Q: How can a binder grip a patch of strands and loops where greasy leucine and methionine side chains lie among hydroxyls, amides and acids? Covering the first kind is favorable, but covering the second costs them their water unless new partners are supplied. The target is a DUF5994 family protein from Tsukamurella, possibly a single domain of it, and the binder is a nanobody.

Target: MPTPRKSPEALRRLLERPHARPGRAVPGRVLLPRHRTRARMVDGVWWPRSRDLKAELPSVLPALGVRLQTLTLIQFCTADWTTRAAVLNRPESVPIELALMNTEGLISFSGPDVTVVYGLIAPDANLHQAEQLVARLLDVP

Starting nanobody: QVQLVESGGGLVQPGRSLRLSCAASGYTISKYDAAWYRQAPGKQRELVASIFSNGLKDYADSVKGRFTISRDNGKNTVYLQMNSLKPEDTAVYYCNVNNRRYWGQGTQVTVSS

Predicted structure:
């Protein structure tokens, strides 16, 4: 029987080991809140493994699919990502337009009728930094 | 049949305030992102402020702390409160709804002494 960690918080385990629940797999390191709060309006928090948005995009698509059938626009801050393209093309999907926003640590994903906004944890953040950001963005009681 | 009508532009002195309005018809703006863009003479159109459908706001660095974007869903209207105006804020301001899909015709803001 494995020894439990010193602080067995559900959020920390999720951030360290995404996809732990079989019935609600979220392939990337993405945490979705159980309910939204009025103090913070992000729809989830994403901890990508690199700053290459094109390479990381497949890992976030399953979480986005909960709210977003067709992805047509991503807005992001250049401080967060190294990707420099106006459009991403994916097989059998419409082109995804890339546009800039100014707020570091946020990324938006838009379809024709809905926009989903995630908070970002920097890929090189340590666990303490990740926990602090999650607490601020997802008012998890 | 979507119409966006900007208003509230004008000529003002530096340090003064203006409030831009963008009234929508034929479209329910509360479900979508809205934004203000501006275009100064000889420059490309630039994003000034966004309000996302979930209520989060984003601002260009040049206007942070001075401008506030807001939305009144009952009036189907998006606002831009512009405080501490500077000459470099002089531009035509455009309302945008649904991520560059729908545009108003623009309203001129001129900041000059």
């Amino acid at each position: 029987m494995p020894t439990p960690r010193k602080s067995p918080e559900a959020l920390r385990r999720l951030l360290e080991r995404p996809h732990a629940r079989p019935g609600r797999a979220v392939p990337g390191r993405v945490l979705l809140p159980r309910h939204r709060t009025r103090a913070r309006m992000v729809d989830g928090v994403w901890w990508p493994r690199s700053r290459d948005l094109k390479a990381e995009l497949p890992s976030v698509l399953p979480a986005l699919g909960v709210r977003l059938q067709t992805l047509t626009l991503i807005q992001f801050c250049t401080a967060d990502w190294t990707t420099r393209a106006a459009v991403l093309n994916r097989p059998e999907s419409v082109p995804i337009e890339l546009a800039l926003m100014n707020t570091e640590g946020l990324i938006s994903f838009s379809g024709p009728d809905v926009t989903v906004v995630y908070g970002l944890i920097a890929p090189d953040a340590n666990l303490h930094q990740a926990e602090q950001l999650v607490a601020r963005l997802l008012d998890v009681p | 049949q979507v119409q966006l009508v900007e208003s509230g532009g004008g000529l003002v002195q530096p340090g003064r305030s203006l409030r831009l309005s963008c009234a929508a018809s034929g479209y329910t703006i509360s479900k979508y992102d809205a934004a203000w863009y501006r275009q100064a003479p000889g420059k490309q159109r630039e994003l000034v402020a966004s309000i996302f459908s979930n209520g989060l706001k984003d601002y260009a660095d040049s206007v942070k702390g001075r401008f506030t974007i807001s939305r009144d869903n009952g009036k189907n209207t998006v606002y831009l409160q512009m405080n501490s105006l500077k000459p470099e804020d002089t531009a035509v301001y455009y309302c945008n709804v649904n991520n560059r899909r729908y545009w108003g015709q623009g309203t001129q803001v001129t900041v000059s002494s």

A: All structures and binding outcomes here are computational predictions, not experimental measurements. Numbering runs sequentially along each chain, without an antibody scheme.

At the start, the binder's CDR1 rests Y32 on target D113 and hydrogen bonds D33 to target T115. In CDR2, F52 and L56 cover nonpolar surface, while D58 holds the target loop at N102 and T103. CDR3 reaches target L73, E97, S110 and P112.

Q: What happens with Y32R in CDR1 and D58Y in CDR2?

A: The mutant ranks worse than the start, which remains the running best. Binder D58 hydrogen bonds to the backbone of target N102 and T103 and to the T103 side chain, and a bulky tyrosine probably cannot copy that. No reliable pose emerges, and the two edits' effects cannot be separated.

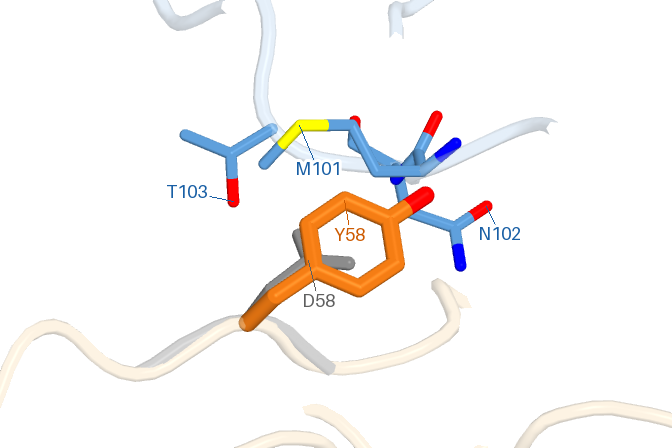
D58Y overlaid on the earlier pose near target M101, N102 and T103, with the old side chain gray, the new one orange and target residues blue. In every panel, a dashed line is a polar contact in that particular model; some don't hold up in repeat predictions, and the text doesn't count them.

Q: And Y32K with R101G in CDR3?

A: This is a predicted gain, and both edits enter the running best. Where the tyrosine only leans on target D113, the lysine forms a salt bridge with it. Binder D58 adds a hydrogen bond to target N102, while binder N98 loses its bond to the P112 backbone. Binder position 101 has no lasting contact either way, so the charge pair is the likelier cause, though it is not isolated.

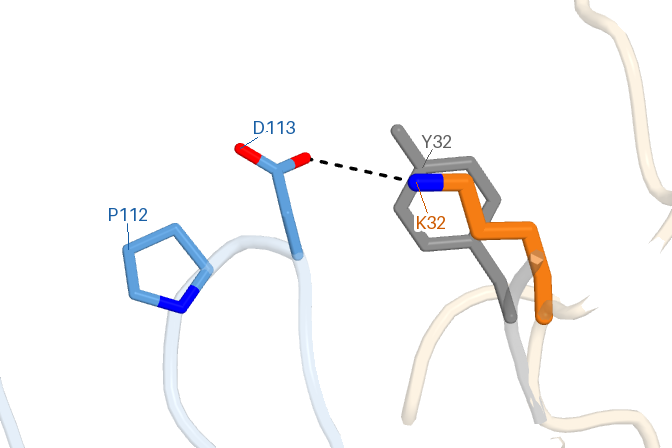
Y32K beside target P112 and D113.

Q: How does D33Y fare with N54D in CDR2?

A: Predicted binding is far weaker, with no dependable pose. Binder D33 hydrogen bonds to target T115, and binder N54 to target D43. Aspartate at 54 would face another acid, and tyrosine at 33 may be too large, so either could be responsible.

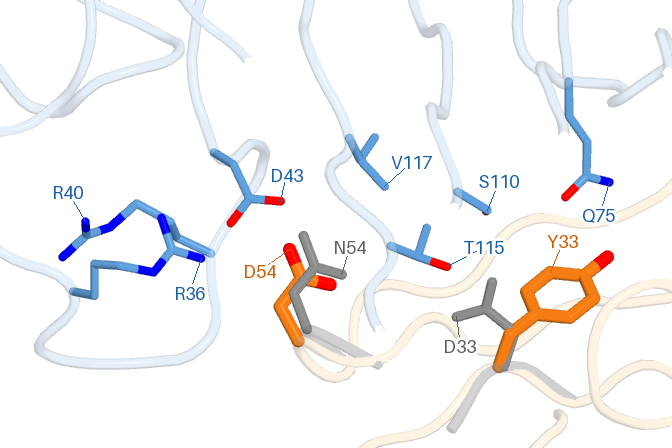
D33Y and N54D overlaid on the earlier pose among target R36, R40, D43, Q75, S110, T115 and V117.

Q: What about N98Y in CDR3?

A: It ranks worse than the running best. The asparagine only grazes target P112, so there is little contact to lose, yet the tyrosine mutant has no clear placement. The contacts do not explain this loss.

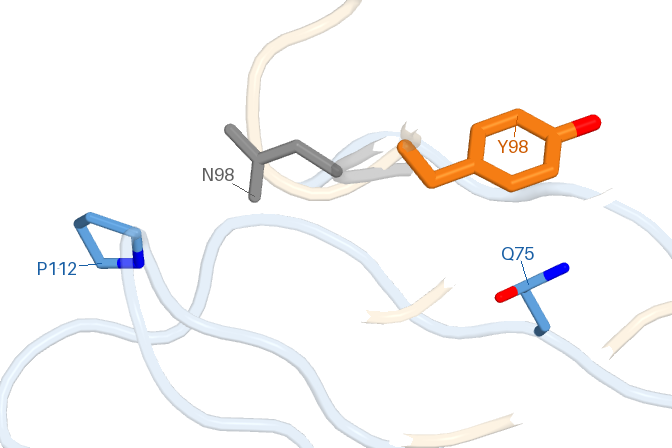
N98Y overlaid on the earlier pose near target Q75 and P112.

Q: What does K32L do?

A: The mutant is expected to be a much weaker binder, and its pose is uncertain. Leucine cannot make the lysine's salt bridge to target D113. A purely nonpolar side chain seems a poor neighbor for this acidic loop.

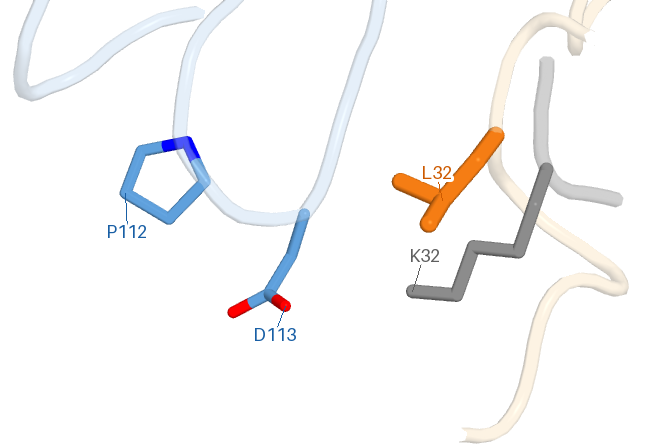
K32L beside target P112 and D113.

Q: And N54Y?

A: That is a large predicted loss. The small amide hydrogen bonds to target D43, whereas the tyrosine mutant finds no convincing pose. The ring may not fit where the amide does.

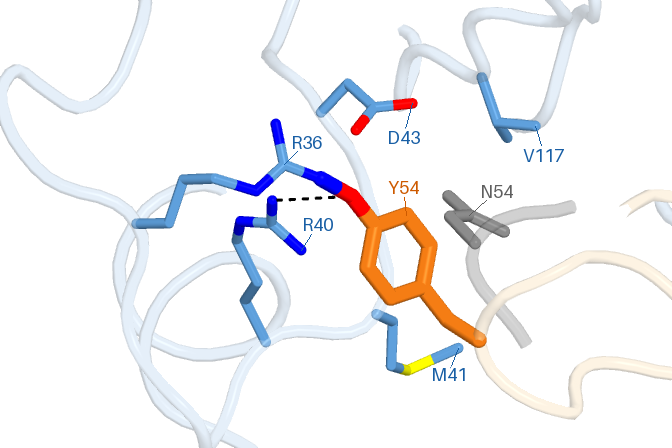
N54Y near target R36, R40, M41, D43 and V117.

Q: What comes of D33Q with D58S?

A: The pair ranks far worse, without a trustworthy pose. Both positions stay polar, but their reach changes. Glutamine may overshoot target T115, and serine may fall short of the N102 and T103 groups that the aspartate bonds to. Neither explanation is tested separately.

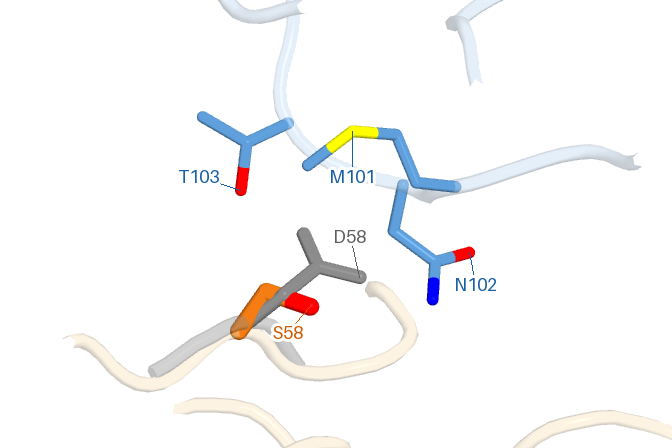
D58S overlaid on the earlier pose by target M101, N102 and T103.

Q: What about D58Y alone?

A: It is predicted to bind far worse than the running best, and no firm pose appears. Here the loss belongs to position 58. A compact carboxylate can accept hydrogen bonds from several loop groups at once, which probably makes it hard to replace with a ring bearing a distant hydroxyl.

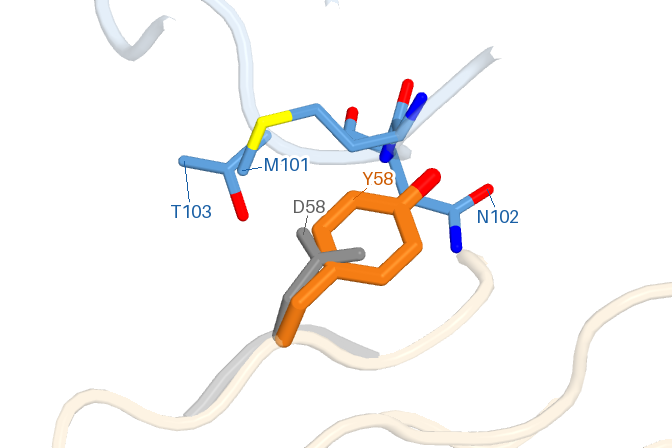
D58Y overlaid on the earlier pose against target M101, N102 and T103.

Q: And D33N together with N98Y?

A: This mutant ranks far better and becomes the running best. Binder D33 bonds only to target T115, but N33 hydrogen bonds to Q75, S110 and T115, plausibly because an amide can donate as well as accept. Binder Y98, replacing a residue that scarcely meets the target, lies against target L73, Q75 and A99.

The pose also shifts. The binder's framework L47 meets target L100, F52 trades target V117 for Q75, and S53 bonds to T115. The bonds from binder N54 to target D43 and from D58 to the N102 side chain disappear. Since N98Y alone is a predicted loss, the tyrosine appears to depend on N33 or the shifted pose. D33N is never tried alone.

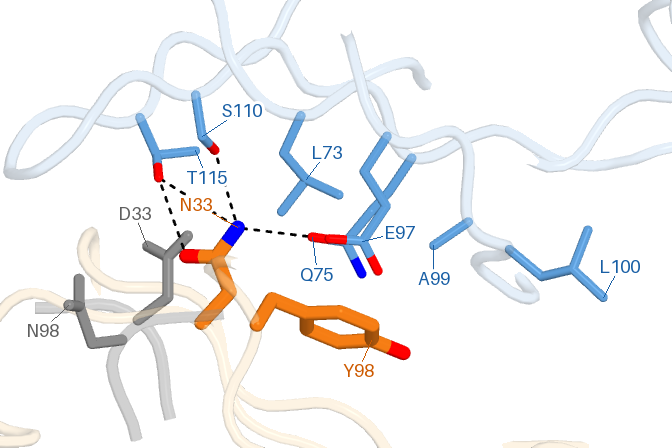
D33N and N98Y among target L73, Q75, E97, A99, L100, S110 and T115.

Q: What is the result of F52Y in CDR2 with Y98G?

A: Predicted binding is much weaker, and the pose is unresolved. Glycine removes the ring covering target L73, Q75 and A99. Tyrosine at 52 adds a hydroxyl where the phenylalanine sits against target Q75, M101 and S108. Both could hurt, and their shares are unknown.

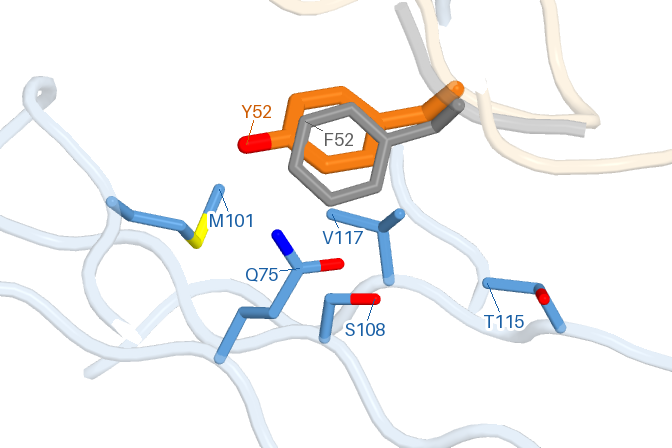
F52Y near target Q75, M101, S108, T115 and V117.

Q: How about Y98R?

A: It ranks worse. The arginine forms a salt bridge with target E97 but gives up the tyrosine's packing on L73, Q75 and A99. Neighboring contacts rearrange too, with binder L47 leaving target L100 and F52 moving from Q75 to V117. The new charge pair apparently does not repay the lost packing.

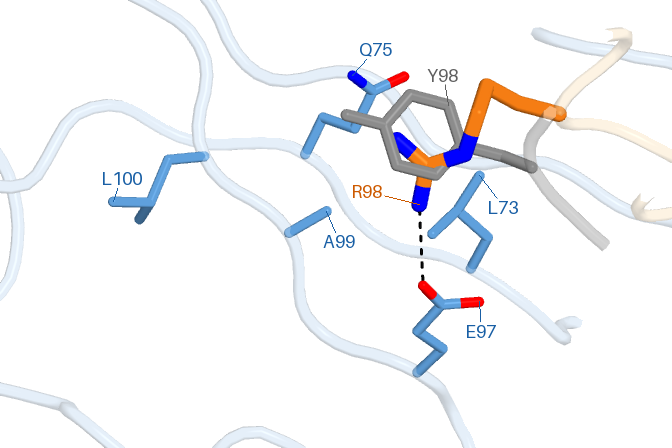
Y98R among target L73, Q75, E97, A99 and L100.

Q: What does R100L in CDR3 do?

A: The mutant is expected to be a stronger binder and takes over as the running best. The arginine, salt-bridged to target E97 at the start, by now holds it only through a backbone hydrogen bond, and the leucine makes no persistent contact. The gains lie elsewhere: binder N99 bonds to the target T72 backbone, the backbone of framework A60 bonds to target N102, and F52 touches T115. The benefit seems indirect, perhaps from CDR3 settling differently.

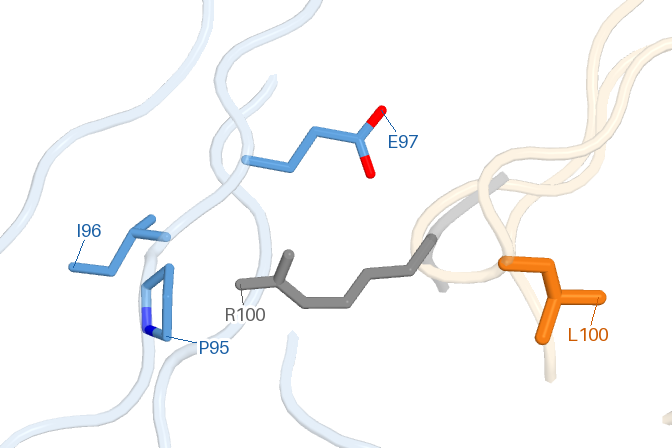
R100L near target P95, I96 and E97.

Q: And N33G?

A: The predicted loss is large, and the binder has no settled position. Glycine removes the amide's hydrogen bonds to target Q75, S110 and T115, along with its packing on L73. This suggests that N33 anchors the polar middle of the site.

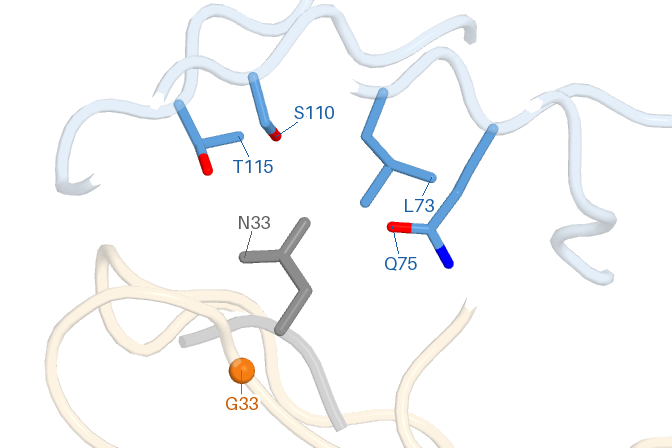
N33G overlaid on the earlier pose among target L73, Q75, S110 and T115.

Q: What about K32V with S53K in CDR2?

A: Together they are predicted to bind far worse, with no credible pose. In the running best, binder K32 hydrogen bonds to the target P112 backbone, and S53 to both the backbone and side chain of T115. Valine has no polar tip, and lysine is probably too long for the serine's place. Either change could account for the loss.

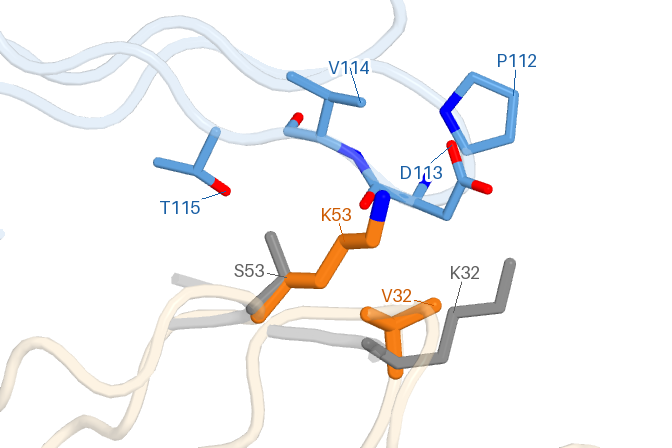
K32V and S53K overlaid on the earlier pose along target P112, D113, V114 and T115.

Q: How do Y98T and N99H in CDR3 fare?

A: They rank far worse. Threonine keeps the contact with target L73 but misses Q75 and A99. Binder N99 hydrogen bonds to target T72 and E97, while histidine holds nothing steadily. Binder D58 regains a bond to target N102, but A60 loses its own and N33 leaves L73. CDR3 loses contacts at both edited positions, so neither takes sole blame.

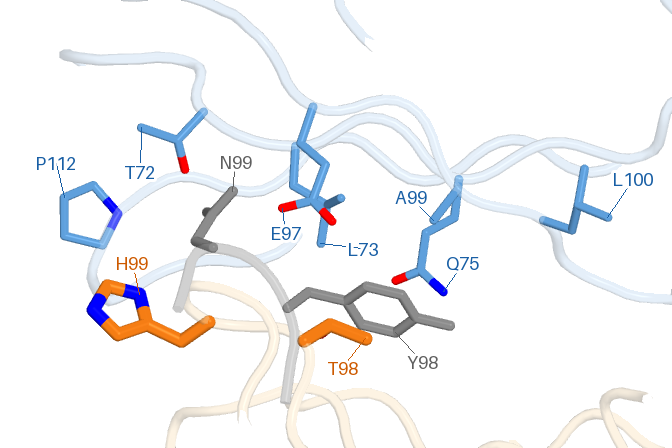
Y98T and N99H near target T72, L73, Q75, E97, A99, L100 and P112.

Q: And D58A with Y98H?

A: This is expected to be a far weaker binder, and its placement is unclear. Alanine cannot make the aspartate's hydrogen bonds to target N102 and T103. Histidine keeps a ring at 98, although a smaller, more polar one. With D58 removed at the same time, the result says little about histidine itself.

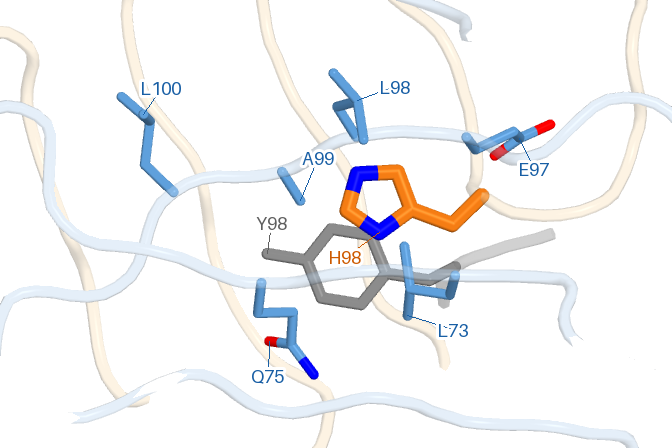
Y98H overlaid on the earlier pose near target L73, Q75, E97, L98, A99 and L100.

Q: What happens with Y98P?

A: It ranks far worse. Proline touches only target Q75, leaving the tyrosine's contacts with L73 and A99 unfilled, and it may also constrain the loop. Binder K32 recovers its salt bridge to target D113 and N99 meets L73, but K31, N33 and F52 lose packing. A broad ring seems to matter more than these compensations.

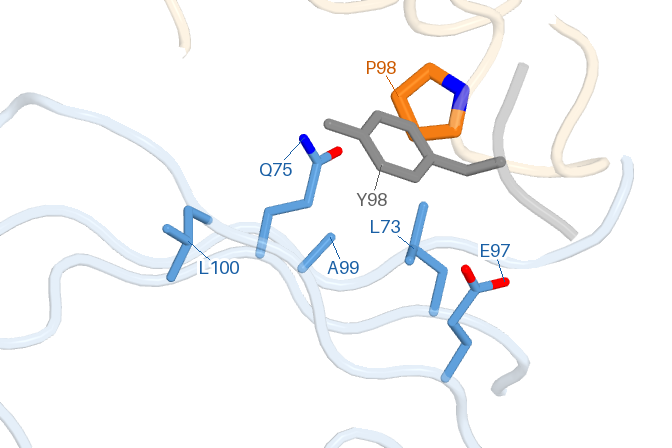
Y98P among target L73, Q75, E97, A99 and L100.

Q: Which design comes out best overall?

A: It is the mutant carrying Y32K, D33N, N98Y, R100L and R101G. It ranks far better than the start, and its interface is predicted with confidence.

Final nanobody: QVQLVESGGGLVQPGRSLRLSCAASGYTISKKNAAWYRQAPGKQRELVASIFSNGLKDYADSVKGRFTISRDNGKNTVYLQMNSLKPEDTAVYYCNVYNLGYWGQGTQVTVSS

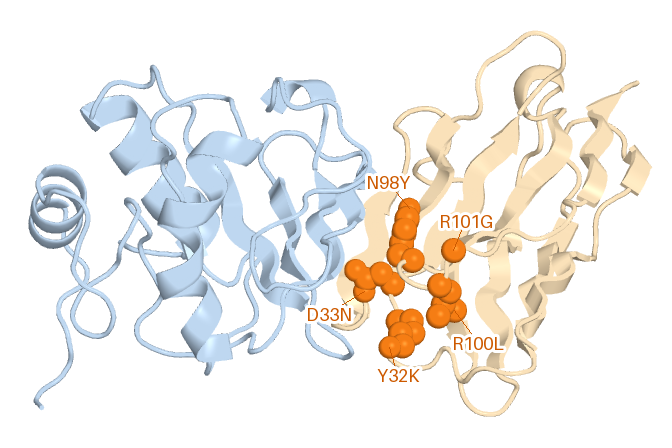
The whole final complex, with the target pale blue, the binder pale orange and side chains that differ from the start as orange spheres.

Q: What does this target want from a binder?

A: The predictions favor small polar side chains matched to the target's polar groups, flanked by aromatic packing. On the binder, that means asparagine at 33 for target Q75, S110 and T115, combined with tyrosine at 98 over L73, Q75 and A99. They also favor aspartate at 58 for the N102 and T103 loop, and lysine at 32 beside P112 and D113.

Binder F52 against target M101, S53 at T115 and N99 at T72 and E97 look worth keeping, though each is changed only alongside another edit. Binder positions 100 and 101 need no lasting target contact, and the best design has arginine at neither.

The predictions disfavor leucine at 32, glycine at 33, tyrosine at 54 or 58, and exchanging the packed tyrosine at 98 for proline or arginine, even when a salt bridge comes with the exchange.